Researcher: An arginine on the target pairs with a binder aspartate while also lying against a leucine. It belongs to a GlxA family transcriptional regulator with an amidase domain, from Actinomycetes, possibly represented here by just one domain. The binder is an 82-residue minibinder.

Target: MTEHLAEPLTLATLAAQASMSTRTLSRRFRAQTGTTPLRWLINQRLHRARELLETTDLSVDQIAAAAGFGSPVILRQHFARVLSTTPSRYRRTFARSTEDAAG

Starting binder: SKRRRVFRRFVRRLSRELGDVDAARLRRAYYRGLEKGGLIAAIRATEAYLAANVSDLDIASKLFEEFLDALDDDDDDDDDDQ

A model of the two together, with the target as the first chain:
Amino acid sequence: MTEHLAEPLTLATLAAQASMSTRTLSRRFRAQTGTTPLRWLINQRLHRARELLETTDLSVDQIAAAAGFGSPVILRQHFARVLSTTPSRYRRTFARSTEDAAG
Amino acid sequence: SKRRRVFRRFVRRLSRELGDVDAARLRRAYYRGLEKGGLIAAIRATEAYLAANVSDLDIASKLFEEFLDALDDDDDDDDDDQ
């Protein structure tokens, strides 16, 4: 994508910007994205969590808070559902895959 | 009101089907949002709470979509009619 406009938007944010009813927006969101607003938001937060796992030494607890999850348990469950792994395992696997950039 | 009834049913169903929903916190998020910026803000606050605190994505997403459909009942008169 060329800009931030399409990725960070939630159903509620999109409605506020587009002046649409929630019914119209919900149907449009599903048609446009192939998913629901909640699943989309969770995927956005998981994307942020992955970036933090790759680029920082923050603990999983700290990453959960920074990505907008209420606890590391919630982060782990969504992480497992979407990415089929745990945050800690992901970080270790990522670090090994990028051994040259271990800094 | 219809919106309040719809929201209360949504909270009740969430609390029954999901062990990690705190009904009081969810209600606070919704009504604080409603006070700040009306229905859209309330929906955003509800969505943010769910994304932050609910683990079962399938159940939460289904119930949230049902909630959005029920909230957007401006044409409730032309609901399936029986």
């Amino acid at each position: 994508m060329t800009e931030h406009l399409a990725e960070p938007l939630t159903l509620a944010t999109l409605a506020a910007q587009a002046s649409m009813s929630t019914r119209t927006l919900s149907r449009r969101f599903r048609a446009q994205t192939g998913t629901t607003p909640l699943r989309w938001l969770i995927n956005q937060r998981l994307h942020r969590a992955r970036e933090l796992l790759e680029t920082t030494d923050l603990s999983v607890d700290q990453i959960a808070a920074a990505a907008g999850f209420g606890s590391p348990v919630i982060l782990r469950q969504h992480f497992a559902r979407v990415l089929s792994t745990t945050p800690s395992r992901y970080r270790r696997t990522f670090a090994r895959s990028t051994e040259d950039a271990a800094g | 009101s219809k919106r309040r009834r719809v929201f209360r049913r949504f909270v009740r169903r969430l609390s029954r089907e999901l062990g990690d929903v705190d009904a009081a916190r969810l209600r606070r998020a919704y009504y604080r949002g409603l006070e700040k910026g009306g229905l859209i803000a309330a929906i955003r606050a509800t969505e943010a709470y769910l994304a932050a605190n609910v683990s079962d994505l399938d159940i939460a997403s289904k119930l949230f979509e049902e909630f959005l459909d029920a909230l957007d009942d401006d044409d409730d008169d032309d609901d399936d009619d029986q």

Modeller: That is the target's Arg39. The binder meets the surrounding surface with its third and fourth helices and the loop between them. All structures and binding effects here are computed, and would need experiments to confirm them.

Researcher: On the binder's fourth helix, Asp58 forms that salt bridge, while Asp72 touches target Thr22 and Arg23, hydrogen bonding to the latter's backbone. Would lysine in place of Asp58, with tryptophan in place of Asp72, hurt binding?

Modeller: Yes, it's predicted to hurt, so the starting design remains the incumbent. The variant has no reliable docked position. Lysine may repel Arg39, but its effect can't be separated from the tryptophan's.

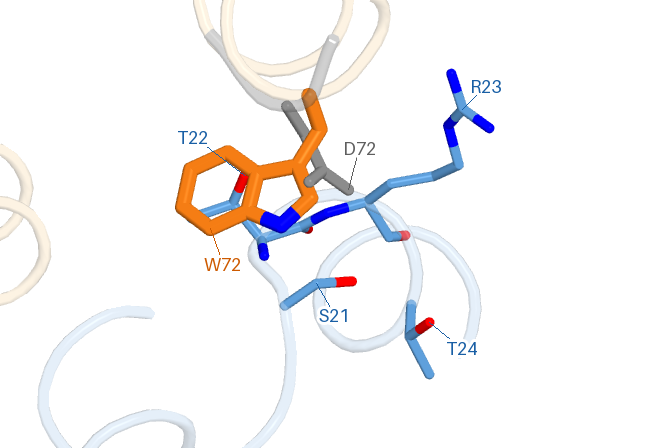
Tryptophan in place of Asp72, overlaid on the earlier pose near target Thr22 and Arg23, with the old side chain gray, the new orange and target residues blue. These views use one predicted model apiece and draw its polar contacts as dashes; the discussion ignores those that don't recur across predictions.

Researcher: Arg44, on the binder's third helix, rests against target Ala12. With histidine in place of Arg44, how does the variant compare with the incumbent?

Modeller: It's expected to bind comparably, and isn't kept. Histidine makes no lasting contact, while binder Ala51 picks up target Ile42. The arginine's contact probably contributes little.

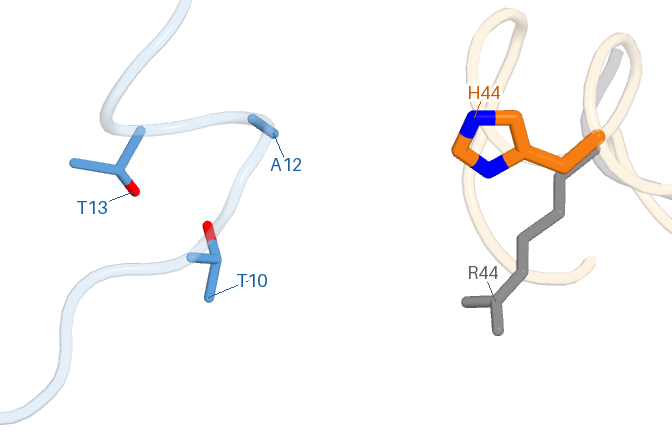
Histidine in place of Arg44, near target Thr10, Ala12 and Thr13.

Researcher: Binder loop residue Asp20 grazes target Ile74, and Leu57, on the fourth helix, lies against target Arg39, Ile42 and Arg81. Does proline in place of Asp20, with glutamate in place of Leu57, raise, lower or preserve binding?

Modeller: Preserves it, by prediction, and the incumbent stays. Proline has no stable contact. Glutamate keeps leucine's neighbours and forms salt bridges with both arginines, but the third helix loses contacts with target Ala12, Ala15 and Leu41. Gains and losses may cancel.

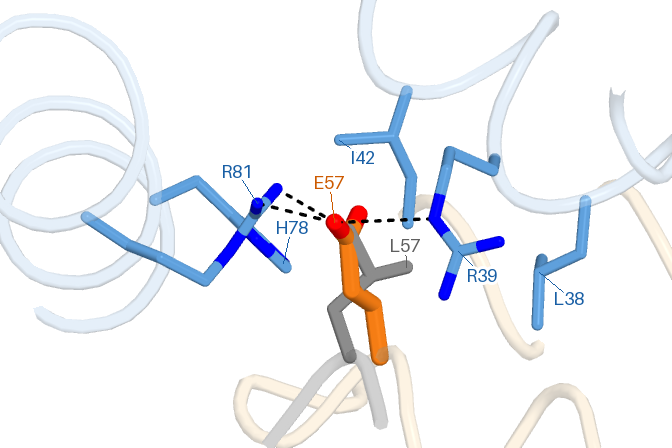
Glutamate in place of Leu57, near target Arg39, Ile42 and Arg81.

Researcher: Glu65, on the binder's fourth helix, forms a salt bridge with target Arg30 and touches Thr36. If we put tryptophan in place of Glu65, and tyrosine in place of Asp72 beside target Thr22 and Arg23, do we lose affinity?

Modeller: Yes, predicted affinity falls, and both are dropped. No dependable pose emerges. Trading acids for bulky aromatics plausibly suits these arginines poorly, though neither mutation is isolated.

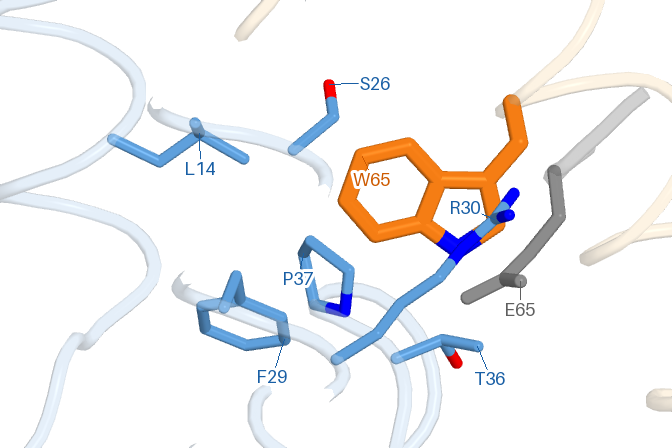
Tryptophan in place of Glu65, near target Ser26, Arg30 and Thr36.

Researcher: Val54, in the binder's connecting loop, makes a backbone hydrogen bond to target His78. Is tryptophan in place of Val54 a help, a hindrance or neither?

Modeller: A predicted hindrance, so valine stays. The variant can't be placed with confidence. Perhaps the large ring disturbs the loop shape that presents the backbone to His78.

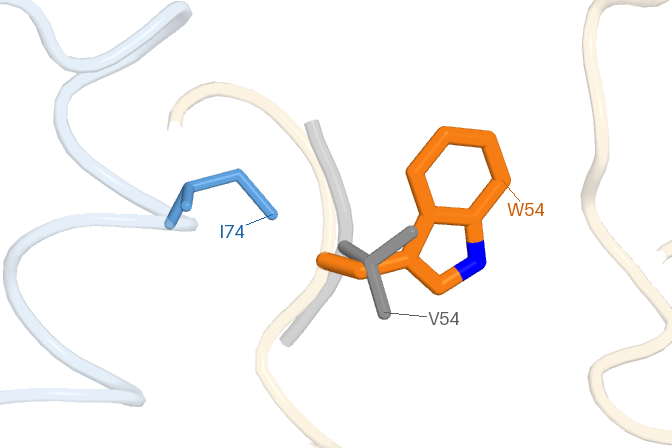
Tryptophan in place of Val54, near target Ile74.

Researcher: Binder Leu57 still lies against target Arg39, Ile42 and Arg81. Would valine in place of Leu57 hurt how the binder sticks?

Modeller: No, it's predicted to help greatly, and this becomes the incumbent. Valine touches Arg39 and Ile42, and farther along the helix, binder Asp69 gains a salt bridge with target Arg23. A short, branched side chain may let the helix settle better than the longer leucine or glutamate does.

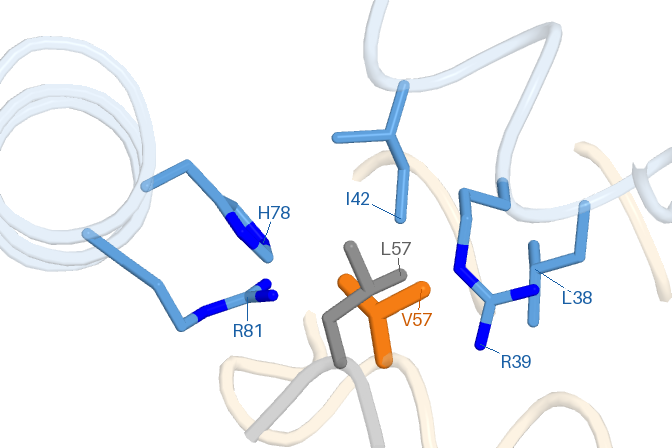
Valine in place of Leu57, near target Arg39, Ile42 and Arg81.

Researcher: Binder Val54 retains its backbone bond to target His78. With alanine in place of Val54, how does the variant compare with the new incumbent?

Modeller: It's modelled to bind worse and is set aside. The hydrogen bond survives, so the contacts don't explain the loss. Valine's branching might steady the loop.

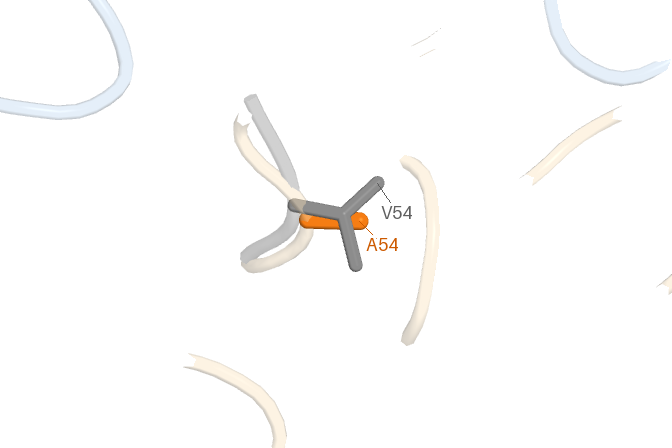
Alanine in place of Val54, with no target residue close enough to draw.

Researcher: On the binder's third helix, Ala51 sits against target Leu41, and Asn53 only brushes target Gly70 and Ile74. Does leucine in place of Ala51, with arginine in place of Asn53, raise, lower or preserve binding?

Modeller: Lowers it sharply in the prediction, so neither is kept. There is no trustworthy pose to inspect. Both side chains grow, and either could crowd the end of this helix against the target.

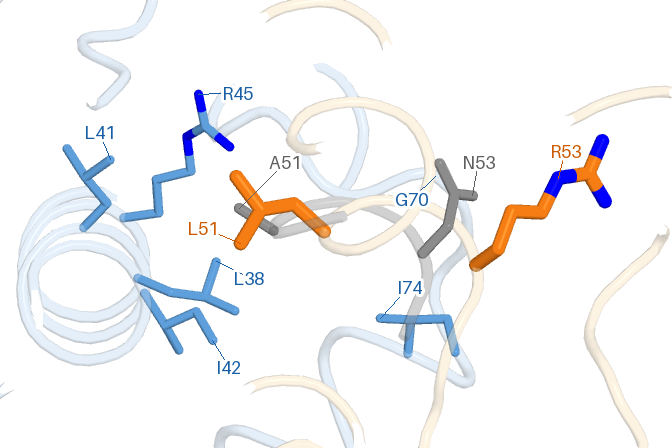
Leucine in place of Ala51 and arginine in place of Asn53, near target Leu41, Gly70 and Ile74.

Researcher: Ser55, in the binder's loop, touches target Gln77. If we put histidine in place of Ser55, do we lose affinity?

Modeller: No, computed affinity holds, and the incumbent is unchanged. Histidine merely skims target Ile74, Gln77 and His78, while binder Asp73 loses a salt bridge with target Arg23. The ring seems to be accommodated without adding much.

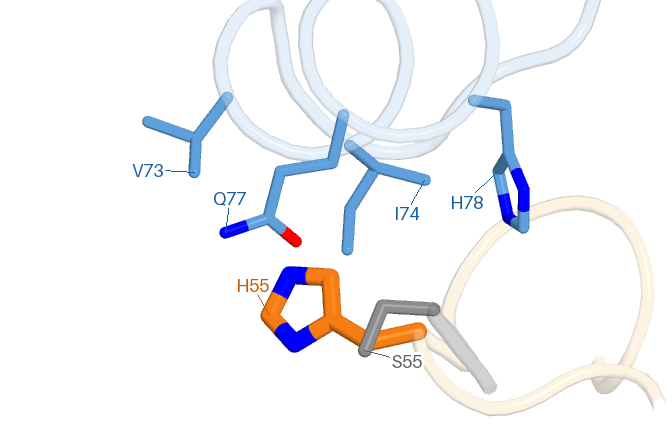
Histidine in place of Ser55, near target Ile74, Gln77 and His78.

Researcher: Binder Val54 bonds to target His78, and binder Asp72 now hydrogen bonds to target Thr22 and the backbone of Thr22 and Arg23. What's your verdict on leucine in place of Val54 with glutamine in place of Asp72?

Modeller: A large hindrance to predicted binding, and both are discarded. Leucine keeps the backbone bond and reaches target Leu38. Glutamine only rests on Thr22, and binder Asp69 loses its bridge to Arg23. Those lost polar contacts may matter, but other replacements for Val54 also fare worse, so either mutation could be responsible.

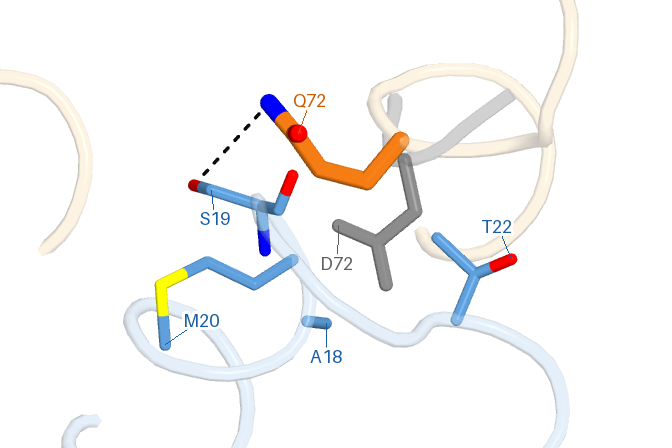
Glutamine in place of Asp72, with the old binder overlaid on the new pose, near target Met20 and Thr22.

Researcher: Ala48, on the binder's third helix, scarcely reaches target Leu41 and Arg45. Would glutamate in place of Ala48 hurt binding?

Modeller: No, it's actually expected to help, and it joins Val57 in the incumbent. The contacts don't explain why: the glutamate sits near target Glu7, a like charge that would ordinarily repel it.

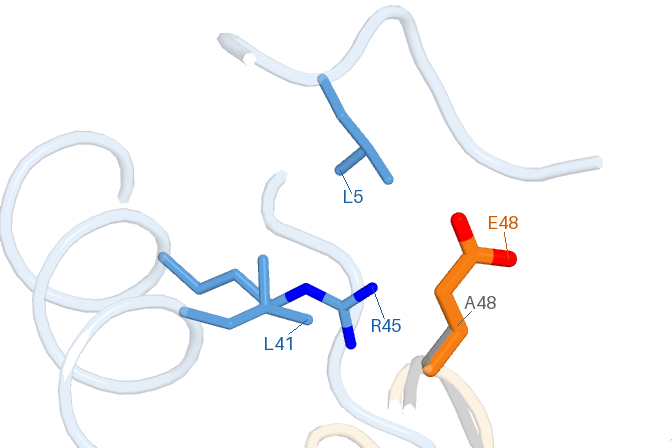
Glutamate in place of Ala48, near target Leu5, Leu41 and Arg45.

Researcher: On the same binder helix, Glu47 lies against target Pro37 and Leu41, and Ala51 also touches Leu41. With arginine in place of Glu47 and leucine in place of Ala51, how does the variant compare?

Modeller: It's predicted to bind far worse than the incumbent, which stays. Arginine touches target Leu9 and Leu41 and bonds to Leu9's backbone, while leucine meets target Leu38, Leu41, Ile42 and Arg45. Binder Glu48 even gains a salt bridge to Arg45. However, binder Ala52 loses its packing against target Phe69, and binder Leu68 its backbone bond to target Thr22. The added bulk may buy local contacts at the expense of the overall fit.

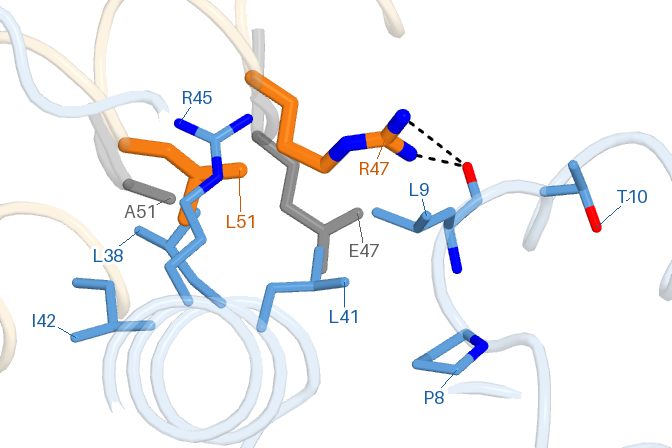
Arginine in place of Glu47 and leucine in place of Ala51, near target Leu9, Leu38, Leu41 and Arg45.

Researcher: Binder Ser55 still touches target Gln77. Does alanine in place of Ser55 raise, lower or preserve binding?

Modeller: Preserves it, as modelled, so serine stays. Alanine touches Gln77 too, suggesting that the hydroxyl is dispensable.

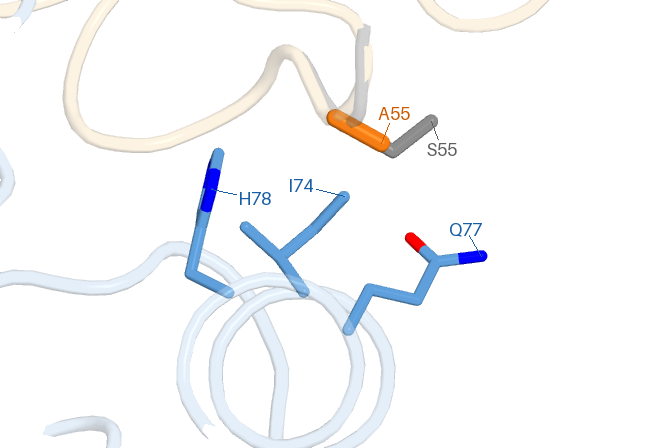
Alanine in place of Ser55, near target Ile74, Gln77 and His78.

Researcher: Binder Ala51 sits against target Leu41. If we put glutamate in place of Ala51, do we lose affinity?

Modeller: Yes, predicted affinity falls steeply, and alanine is retained. No convincing pose is found. A larger, charged group probably fits this hydrophobic spot badly. Both variants with leucine here also fare far worse, consistent with a size limit, though each carries another mutation.

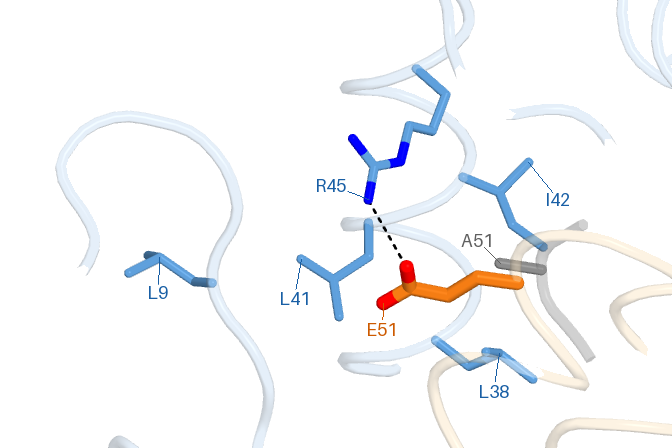
Glutamate in place of Ala51, near target Leu38, Leu41, Ile42 and Arg45.

Researcher: Ser15, on the binder's first helix, has no persistent target contact, while binder Glu47 touches target Pro37 and Leu41. Is threonine in place of Ser15, with histidine in place of Glu47, a help, a hindrance or neither?

Modeller: A predicted help, and both enter the incumbent. Histidine nestles against target Leu11, Pro37, Leu38 and Leu41, hydrogen bonding to the backbone of Pro37 and Leu38, although binder Ser55 loses touch with target Gln77. A ring with polar nitrogens may suit this hydrophobic patch with accessible backbone. Threonine makes no lasting contact, so histidine is the likelier contributor, but no variant separates them.

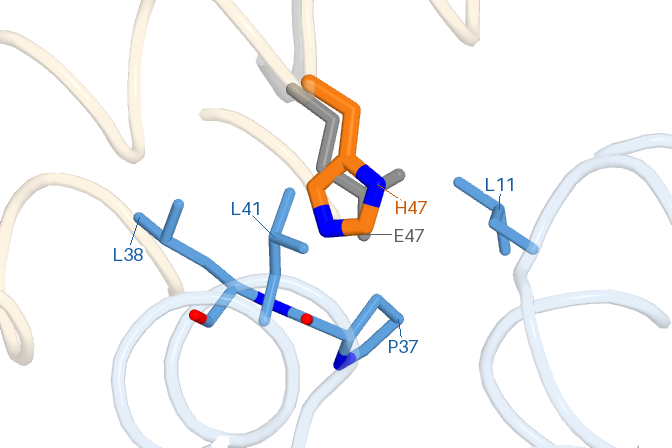
Histidine in place of Glu47, near target Leu11, Pro37, Leu38 and Leu41.

Researcher: Binder Glu48 now makes a backbone hydrogen bond to target Arg45. Would glutamine in place of Glu48 hurt binding?

Modeller: No, the prediction shows no real effect, and glutamate stays. Glutamine keeps that bond, while binder His47 loses its bond to the backbone of target Leu38. The negative charge at position 48 appears unnecessary.

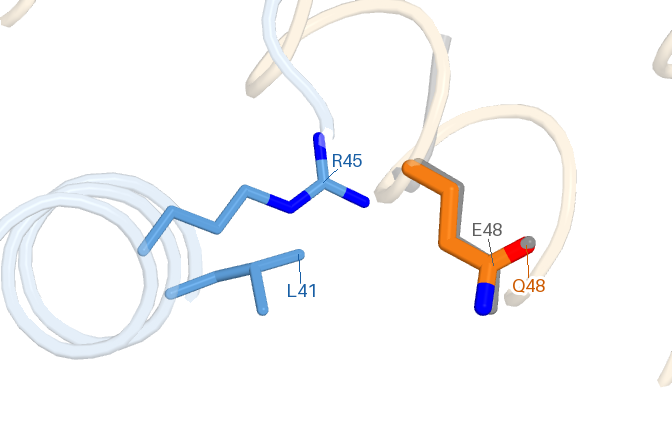
Glutamine in place of Glu48, near target Leu41 and Arg45.

Researcher: Which design comes out best overall?

Modeller: The one with threonine in place of Ser15, histidine in place of Glu47, glutamate in place of Ala48 and valine in place of Leu57. It's predicted to bind far better than the start, with a confidently modelled interface.

Final binder: SKRRRVFRRFVRRLTRELGDVDAARLRRAYYRGLEKGGLIAAIRATHEYLAANVSDVDIASKLFEEFLDALDDDDDDDDDDQ

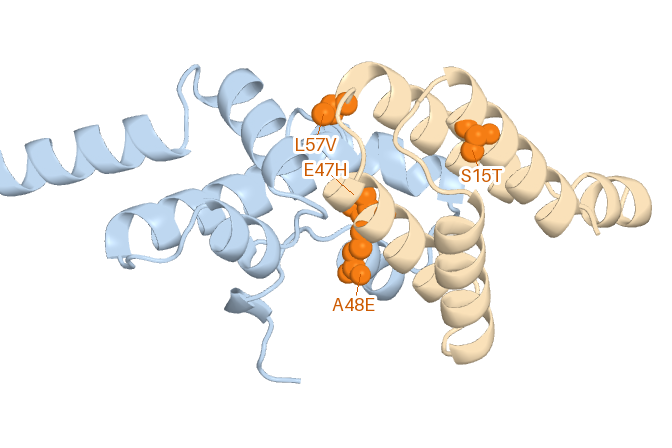
The final complex, with the target pale blue, the binder pale orange and side chains that differ from the start as orange spheres.

Researcher: So what does this target want from a binder?

Modeller: The predictions favor compact side chains at the centre: valine at binder position 57 against target Arg39 and Ile42, and alanine at 51 against target Leu41. They favor histidine at 47, seen only alongside threonine at 15, and glutamate or glutamine at 48. Binder Ala52 and Val54 supply backbone bonds to target Gly70 and His78. Valine is preferred at 54, whereas 44 and 55 tolerate the replacements tried.

Along the fourth helix, the predictions favor keeping binder Asp58, Glu65 and Asp72 facing target Arg39, Arg30 and the stretch from Ser21 to Arg23, respectively, though that evidence comes from paired mutations. They argue against bulk or negative charge at 51, against shrinking or enlarging Val54, and against assuming that extra contacts mean a better fit.